# Fitting an antibody to an archaeal zinc finger protein

A surface built from strands and short loops poses a problem of geometry. Its backbone and polar side chains offer hydrogen bonds, but each costs the removal of water and pays only if the partner is well placed. Its scattered hydrophobic groups must be covered at the same time.

The target here was a YgiT-type zinc finger domain protein from Archaea, possibly a single domain of it, and the binder was an antibody Fv. All structures were computed, and changes in binding reflect how a structure prediction model rated each variant's interface, with nothing measured.

Target sequence: MECYYCKGAMVRGKTTYTMNGRGYHLLIDEVPAWICQQCGEVYFEGEEVDIIQDLIKTIDSKLAKAQLAKPKPPT

Starting design: VH: EVQLLESGGGLVQPGGSLRLSCAASGFAFSKHDMNWVRQAPGKGLEWVSSISNDGGYTYYADSLKGRFTISRDNSKNTLYLQMNSLRAEDTAVYYCARSSQTVITIWGQGTLVTVSS VL: QSVLTQPPSASGTPGQRVTISCTGTSSDYEAFGGISWYQQLPGTAPKLLIYGNDLNMSGVPNRFSGSKSGTSASLAISGLRSEDFADYYCGTFDKISFTTVFGGGTRLEIK

Co-folded model of the target and the binder:
């Protein structure tokens, strides 16, 4: 498997998934991923993506009901 | 090839201002959080600031006391650091650095900022 | 307020093995992600050696290895060579403050 941007070798590993949602940050440790050994790009397979997207939908639903979303820092 | 190229360093007097730029190429700039990391002469690495991929979140080391502002222009693939009220202890090489999923993965060559009268 | 502690220096002779430690506190353990390692050759920018505790980046020989146990991580370098003379930094992401934390750095000298 080859990195899209740098053509380096991709290897199976684990990383912290991070995403900035509306009013929150999501971090999930030890998520299986493909990691480029040359530039450090990270790709997730469909199964991991599906699980994470389900979590995000649940978080968004509960935050909308509770209105406890983390405030965005002032710019 | 993935590259980060810093510019804008130089000699500045205490109390002065300077703006650093970092031109990015060879990757999808708008998909990555970006960082500034500095290194005073003979010293270790000190993380300075970061900005989220879309520019919506910025973070700063406590030691800066609000004197620096990180920004980005995703249409120009460029990261910026506005430095105000400069002090002698801000003398350092300033590195532009890219993150992939929280890990700093790519570093620029650095640009030297010297704060001296 | 996360801190990563490294010895300021380490040394060895060609062919020997050296280990560089990177230690956090137990409270910092919950806040930290994976430990990355960086090599800074004299007069150059840092370069990522090890991703996620133990994954060698391309071009990094297998004589470099990373590991993590509890609140401590280690970079081991076997078969020391003169070109290994550099400063080595550990780094991690602090999930509480959303900042990157570096260790103080270790200067490796080859006799």
């Amino acid at each position: 498997m080859e990195c899209y941007y740098c053509k380096g070798a991709m290897v199976r590993g684990k990383t912290t998934y991070t995403m900035n949602g509306r009013g929150y940050h999501l971090l999930i440790d030890e998520v299986p991923a493909w990691i480029c050994q040359q530039c450090g790009e990270v790709y997730f397979e469909g199964e991991e993506v599906d699980i994470i997207q389900d979590l995000i939908k649940t978080i968004d639903s509960k935050l909308a009901k509770a209105q406890l979303a983390k405030p965005k820092p002032p710019t | 090839e993935v590259q980060l190229l810093e510019s804008g360093g130089g000699l500045v007097q205490p109390g002065g201002s300077l703006r650093l730029s970092c031109a990015a190429s060879g990757f999808a700039f708008s998909k990555h959080d970006m960082n500034w990391v500095r290194q005073a002469p003979g010293k270790g690495l000190e993380w300075v600031s970061s900005i989220s991929n879309d520019g919506g979140y910025t973070y700063y080391a406590d030691s800066l006391k609000g004197r620096f502002t990180i920004s980005r222009d995703n249409s120009k693939n460029t990261l910026y650091l506005q430095m105000n009220s400069l002090r002698a202890e801000d003398t350092a090489v300033y590195y532009c650095a890219r993150s992939s999923q929280t890990v700093i993965t790519i570093w620029g060559q650095g640009t030297l900022v010297t704060v001296s009268s | 307020q996360s801190v990563l502690t490294q010895p300021p220096s380490a040394s060895g002779t060609p062919g020997q093995r050296v280990t560089i430690s990177c230690t956090g506190t137990s409270s910092d353990y919950e806040a930290f992600g994976g430990i990355s390692w960086y090599q800074q050759l004299p007069g150059t920018a840092p370069k990522l050696l090890i991703y996620g505790n133990d994954l060698n980046m391309s071009g990094v020989p297998n004589r470099f290895s990373g590991s993590k146990s509890g609140t401590s991580a280690s970079l081991a370098i076997s078969g020391l060579r003169s070109e290994d003379f550099a400063d080595y930094y550990c780094g991690t992401f602090d999930k509480i403050s959303f900042t990157t934390v570096f260790g103080g750095g270790t200067r490796l000298e080859i006799k």

Numbering is sequential along each chain. H: and L: mark the antibody's heavy and light chains, and residues without a prefix belong to the target. Each variant was made from, and compared with, the best design so far, called the template.

## 1. H:His32 and H:Asn53

The variant had lysine in place of H:His32 (CDR-H1), which hydrogen-bonded to Glu41, and aspartate in place of H:Asn53 (CDR-H2), which had no steady contact. It was predicted to bind more weakly and was dropped.

The lysine formed a salt bridge with Glu41, the aspartate only grazed Asn20, and H:Tyr57 lost its packing on Pro73. Glu41 already paired with H:Arg98, so a second positive charge may have added little.

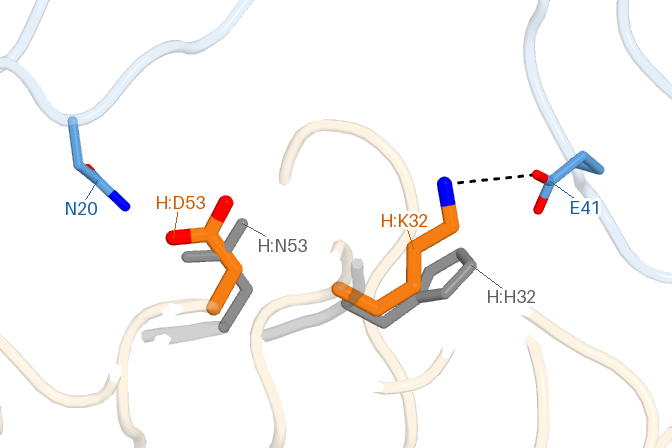
Lysine in place of H:His32 and aspartate in place of H:Asn53 are shown with Asn20 and Glu41, with old side chains gray, new ones orange and target residues blue. Here and below, any dashes link polar atoms that lie close in one sampled model; the text follows the consensus of the predictions, so the two can differ.

## 2. H:Asn53, H:Val103 and L:Phe98

Aspartate in place of H:Asn53 came with isoleucine in place of H:Val103 (CDR-H3) and tyrosine in place of L:Phe98 (CDR-L3). Only the phenylalanine had steady contacts, packing on His25 and Leu27. Tighter binding was predicted, and this became the template.

H:Asp53 and H:Asp33 now hydrogen-bonded to Asn20, and H:Tyr57 to the backbone of Gly23 and Tyr24. L:Tyr98 kept the ring's packing and added a hydrogen bond to His25, while H:Ile103 stayed clear of the target. The richer polar network probably helped, though no mutation was isolated.

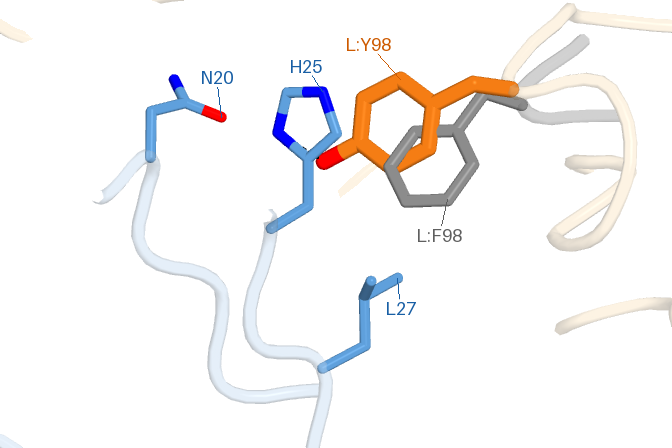
Tyrosine in place of L:Phe98 is shown with Asn20, His25 and Leu27.

## 3. L:Tyr51 and L:Tyr98

Phenylalanine in place of framework residue L:Tyr51 was paired with asparagine in place of L:Tyr98. The first tyrosine hydrogen-bonded to Thr15 and packed on it and Ile35; the second bonded to His25 and covered it and Leu27. The variant was expected to be a far weaker binder and was discarded.

No reliable complex emerged. Losing the hydroxyl at one site, the ring at the other, or both could have been responsible.

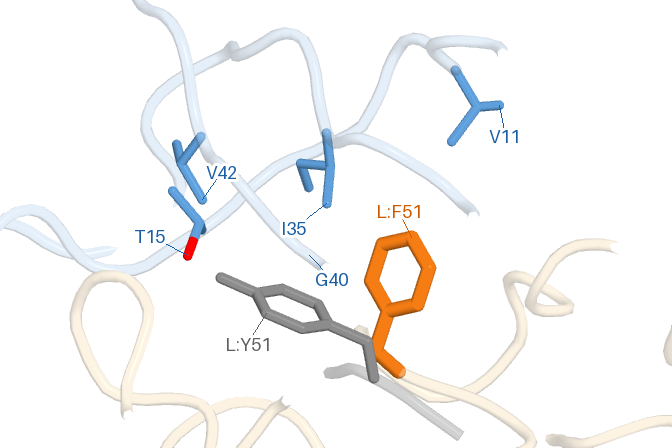
Phenylalanine in place of L:Tyr51 is shown with Val11, Thr15, Ile35, Gly40 and Val42.

## 4. H:Gly26 and H:Ser52

Serine in place of H:Gly26 (CDR-H1) accompanied histidine in place of H:Ser52 (CDR-H2). The old residues brushed Tyr5 and Asn20, respectively. Predicted binding was much weaker, so the template stood.

The antibody's position became uncertain. Such faint contacts did not explain the loss, although histidine may have crowded the network around Asn20.

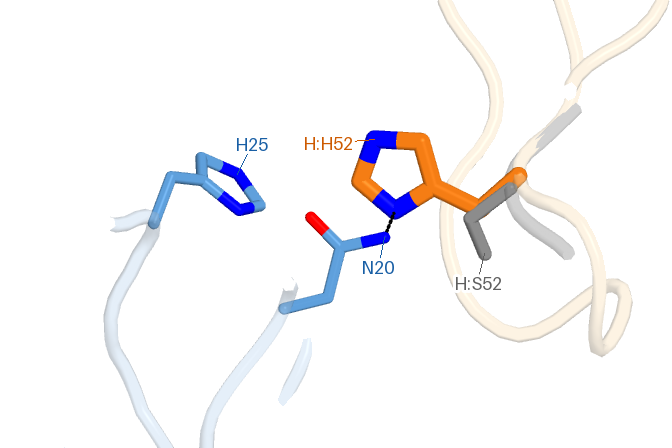
Histidine in place of H:Ser52 is shown with Asn20 and His25.

## 5. H:Gly26 and H:Gly56

This variant had aspartate in place of H:Gly26, near Tyr5, and lysine in place of H:Gly56 (CDR-H2), whose backbone hydrogen-bonded to Lys72. It was predicted to bind far more weakly and was set aside.

Its docking could not be trusted. Glycine permits backbone angles that other residues resist, so either loop may have been strained. The lysine might also have been repelled by Lys72.

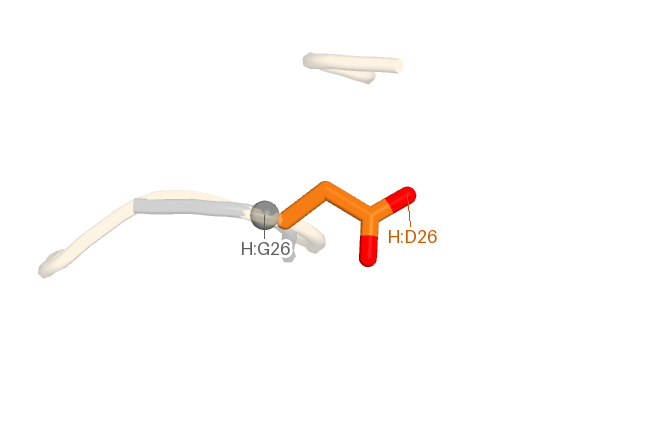
Aspartate in place of H:Gly26 is shown, with no target residue close enough to draw.

## 6. H:Asp33 and H:Gln101

The mutations were threonine in place of H:Asp33 (CDR-H1), a hydrogen-bond partner of Asn20, and alanine in place of H:Gln101 (CDR-H3). The glutamine bonded to Thr18's backbone and side chain and packed on Thr15, Val42 and Phe44. A much weaker binder was expected, and neither mutation was kept.

No dependable structure resulted. Alanine lacks glutamine's reach and amide, and threonine lacks aspartate's charge, so both sites probably lost useful chemistry.

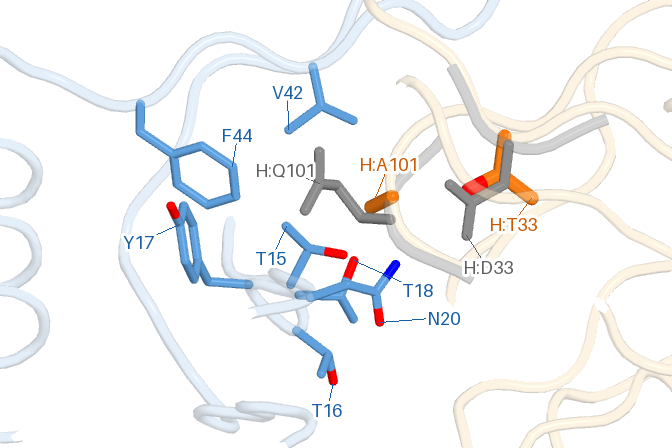
Alanine in place of H:Gln101 and threonine in place of H:Asp33 are shown with Thr15 through Thr18, Asn20, Val42 and Phe44.

## 7. H:Tyr57 and H:Thr102

Glycine in place of H:Tyr57 (CDR-H2) came with leucine in place of H:Thr102 (CDR-H3). The tyrosine packed on Asn20, His25 and Pro73 and bonded to the backbone of Gly21, Gly23 and Tyr24; the threonine skimmed Thr18 and Leu27. The pair was predicted to bind much more weakly and was dropped.

The binding mode was unresolved. Removing so well connected a ring was the likelier cause, though leucine may have contributed.

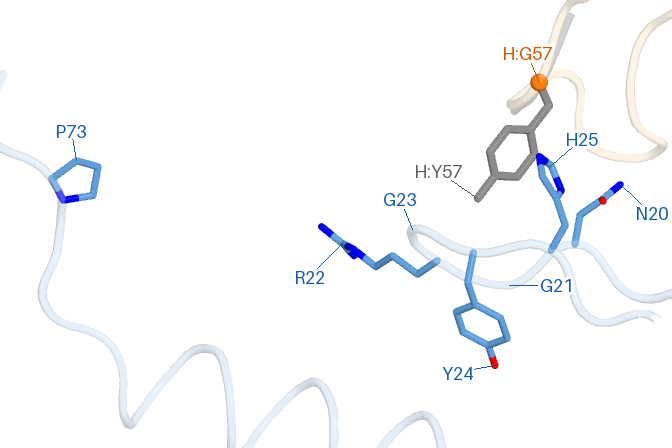
Glycine in place of H:Tyr57 is shown with Asn20 through His25 and Pro73.

## 8. H:Ser52 and H:Thr105

Histidine in place of H:Ser52, beside Asn20, returned with tyrosine in place of H:Thr105 (CDR-H3), which bonded to Cys39's backbone and packed on Gly40. The variant was expected to be a far weaker binder, leaving the template unchanged.

The model found no convincing placement. Both mutations put rings where small side chains had been, suggesting crowding.

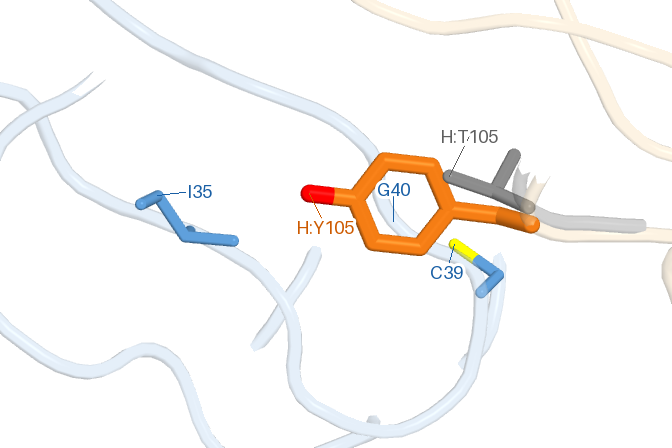
Tyrosine in place of H:Thr105 is shown with Ile35, Cys39 and Gly40.

## 9. H:Gln101 and L:Lys95

Serine in place of H:Gln101, which spanned Thr15, Thr18, Val42 and Phe44, joined phenylalanine in place of L:Lys95 (CDR-L3), which packed on Leu27 and formed a salt bridge with Asp29. Much weaker binding was predicted, and both were discarded.

The modelled complex was unreliable. Serine, like alanine, was probably too short, and phenylalanine cannot pair with a carboxylate.

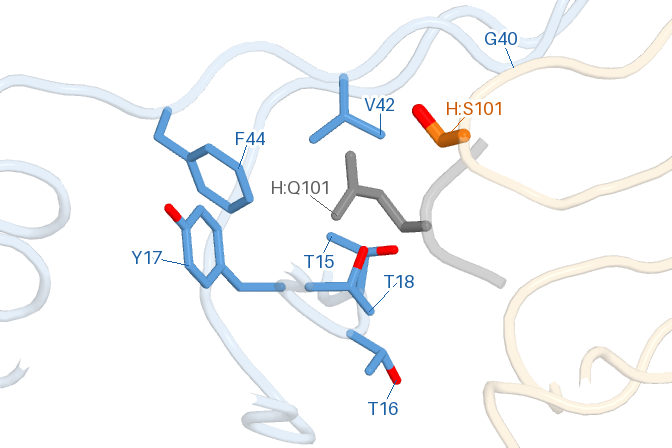
Serine in place of H:Gln101 is shown with Thr15 through Thr18, Gly40, Val42 and Phe44.

## 10. H:Gly26 and H:Phe27

Arginine in place of H:Gly26 was combined with tyrosine in place of H:Phe27. Both old CDR-H1 residues touched Tyr5 only faintly. This variant was predicted to bind far more weakly and was not kept.

No clear docking arrangement appeared. The contacts offered no explanation, but the loop's shape may have changed.

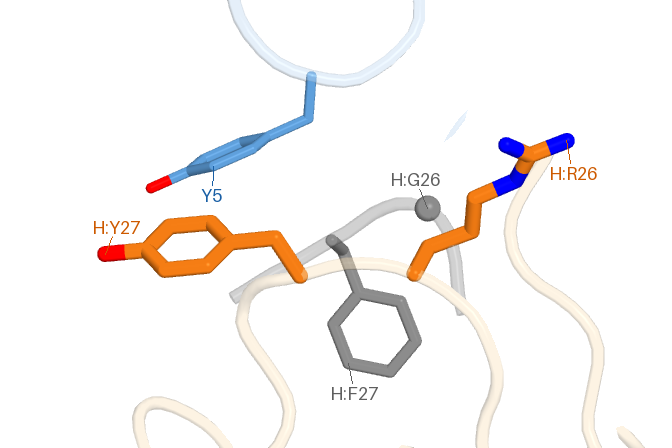
Tyrosine in place of H:Phe27 and arginine in place of H:Gly26 are shown with Tyr5.

## 11. H:Gly26 and L:Asn56

The variant carried threonine in place of H:Gly26, near Tyr5, and arginine in place of L:Asn56 (CDR-L2), whose backbone hydrogen-bonded to Gln37. It was expected to be a much weaker binder, and the template remained.

Both positions kept their contacts, but L:Tyr51 lost Thr15 and H:Ile106 lost Cys39. These indirect losses suggested that the interface had shifted, without showing which mutation moved it.

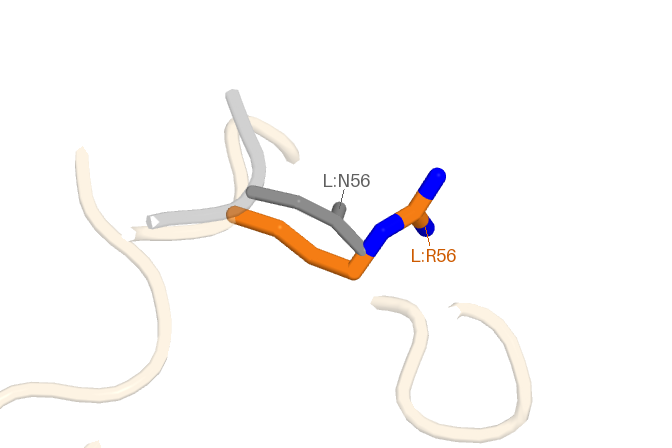
Arginine in place of L:Asn56 is shown, with no target residue near enough to draw.

## 12. H:Ala28 and L:Phe93

Glycine in place of H:Ala28 (CDR-H1), which packed on Tyr5, came with leucine in place of L:Phe93 (CDR-L3), which packed on Leu27. The variant was predicted to bind more tightly and became the template.

Both smaller residues now only grazed their partners. L:Met57 gained packing on Gln38, while L:Tyr98 lost its hydrogen bond to His25. These contacts did not readily explain the gain; less bulk may have let the antibody settle differently.

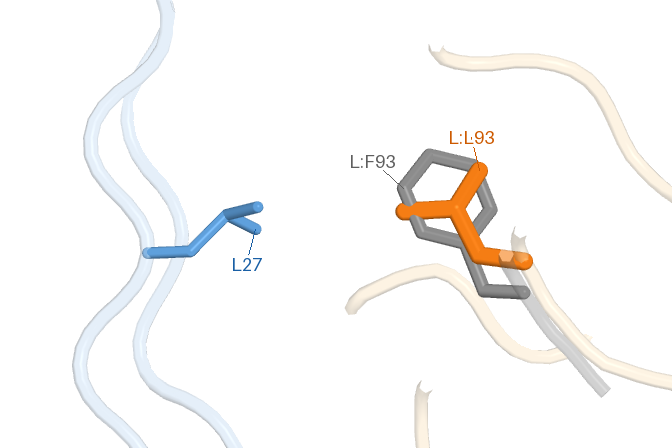
Leucine in place of L:Phe93 is shown with Leu27.

## 13. H:His32 and H:Ser100

Lysine in place of H:His32, the partner of Glu41, was tried with threonine in place of H:Ser100 (CDR-H3), which hydrogen-bonded to Gly40's backbone. Far weaker binding was predicted, so both were dropped.

The lysine again made its salt bridge, but the threonine lost the hydrogen bond and merely brushed Gly40, Glu41 and Val42. Its added methyl group may have turned the hydroxyl away.

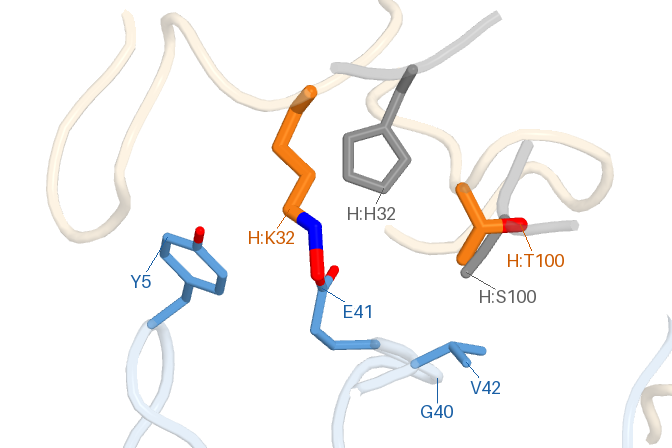
Threonine in place of H:Ser100 and lysine in place of H:His32 are shown with Tyr5, Gly40, Glu41 and Val42.

## 14. H:Asp53 and L:Tyr98

Two starting residues were restored: asparagine in place of H:Asp53, which bonded to Asn20, and phenylalanine in place of L:Tyr98, which packed on His25 and Leu27. The result was expected to be a much weaker binder and was not kept.

Phenylalanine preserved the packing, but asparagine had no steady contact. The bonds from H:Asp33 to Asn20 and from H:Tyr57 to Gly23 and Tyr24 also vanished. Since L:Tyr98 had already lost its bond to His25, the aspartate was plausibly the more important residue, though it was not isolated.

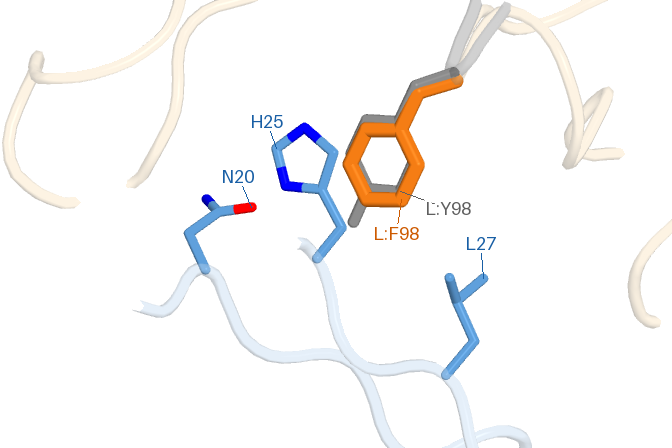
Phenylalanine in place of L:Tyr98 is shown with Asn20, His25 and Leu27.

## 15. H:Ser100, L:Gly34 and L:Leu55

Threonine in place of H:Ser100, the partner of Gly40, joined glutamate in place of L:Gly34 (CDR-L1), which had no steady contact, and isoleucine in place of L:Leu55 (CDR-L2), which packed on Val11 and Ile35. The variant was predicted to bind far more weakly and was discarded.

Its orientation was uncertain. Threonine and isoleucine both branch next to the backbone and may have fitted poorly, but the three effects could not be separated.

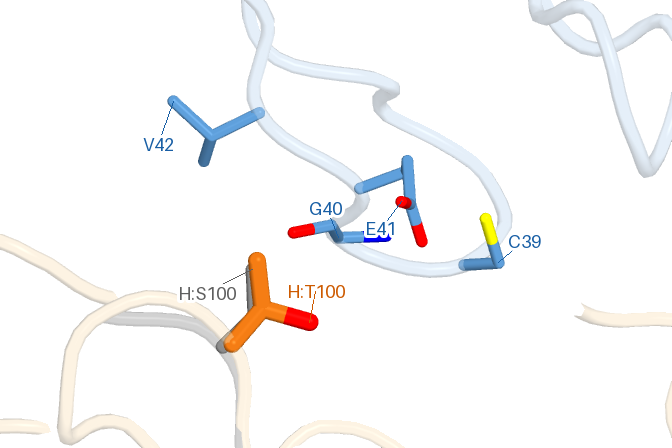
Threonine in place of H:Ser100 is shown with Cys39 through Val42, with the variant laid onto the template's pose.

## 16. L:Gly34 and L:Asn56

Glutamate in place of L:Gly34, which lacked a steady contact, came with aspartate in place of L:Asn56, whose backbone bonded to Gln37. A stronger binder was expected, and this became the template.

The glutamate packed on Thr15 and hydrogen-bonded to it and to Thr16's backbone, while the aspartate kept the Gln37 bond. H:Thr102 gained packing on Thr16, and H:Thr105 lost its bond to Cys39. A long acceptor reaching this strand plausibly helped, although the aspartate may share the credit. Glutamate alone was therefore unlikely to explain variant 15.

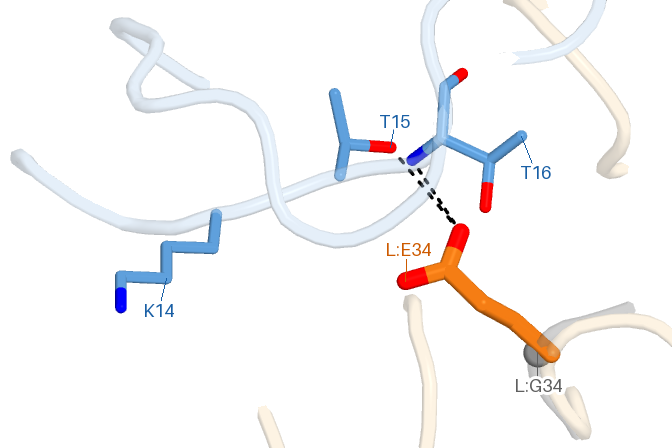
Glutamate in place of L:Gly34 is shown with Lys14, Thr15 and Thr16.

## 17. H:Gly26 and L:Leu55

Asparagine in place of H:Gly26, near Tyr5, accompanied alanine in place of L:Leu55, which covered Val11 and Ile35. The variant was predicted to bind more weakly, and the template stood.

The asparagine still only brushed Tyr5, and the alanine had no steady contact. L:Tyr51 gained packing on Val42, which apparently did not make up for the lost hydrophobic cover.

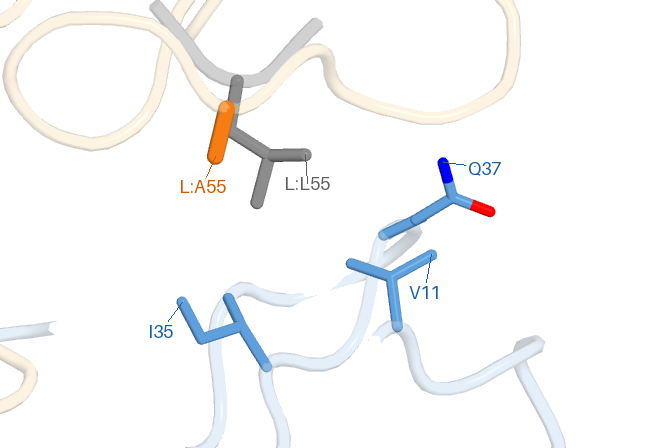
Alanine in place of L:Leu55 is shown with Val11, Ile35 and Gln37.

## The resulting design

Variant 16 was the best overall, carrying H:Gly28, H:Asp53, H:Ile103, L:Glu34, L:Asp56, L:Leu93 and L:Tyr98. It was predicted to bind far more tightly than the starting design, with a confidently modelled interface.

Final design: VH: EVQLLESGGGLVQPGGSLRLSCAASGFGFSKHDMNWVRQAPGKGLEWVSSISDDGGYTYYADSLKGRFTISRDNSKNTLYLQMNSLRAEDTAVYYCARSSQTIITIWGQGTLVTVSS VL: QSVLTQPPSASGTPGQRVTISCTGTSSDYEAFGEISWYQQLPGTAPKLLIYGNDLDMSGVPNRFSGSKSGTSASLAISGLRSEDFADYYCGTLDKISYTTVFGGGTRLEIK

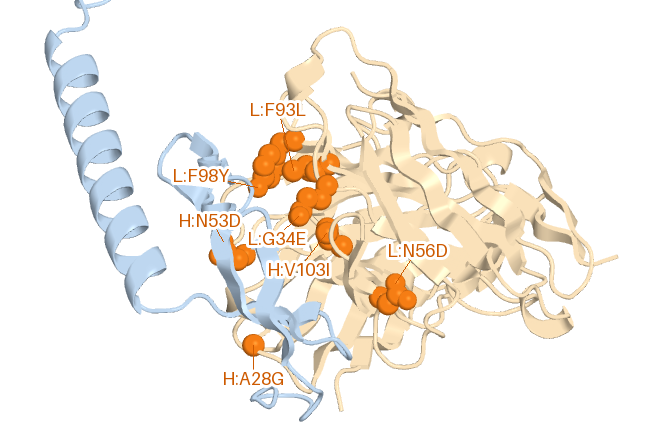
The whole final complex is shown with the target pale blue, the binder pale orange and side chains that differ from the start as orange spheres.

## What this target wants from a binder

The predictions favored carboxylates facing neutral hydrogen-bond donors: H:Asp33 and H:Asp53 at Asn20, and L:Glu34 at Thr15 and Thr16. The target's acids were met by H:Arg98 and H:His32 at Glu41, and by L:Lys95 at Asp29.

Exposed backbone suited polar groups of the proper length, with H:Gln101 reaching Thr18 and the small H:Ser100 meeting Gly40. The backbones of L:Asp56 and L:Ser58 held Gln37. Tyrosines at H:57, H:59 and L:51 combined packing with hydrogen bonds, while L:Tyr98 covered His25 and Leu27, and L:Leu55 covered Val11 and Ile35.

The predictions disfavored shortening H:Gln101, H:Tyr57 or L:Leu55, enlarging H:Ser52, H:Ser100 or H:Thr105, putting lysine at H:32, and replacing H:Gly26. Every such mutation came with others, so these cautions remain inferences.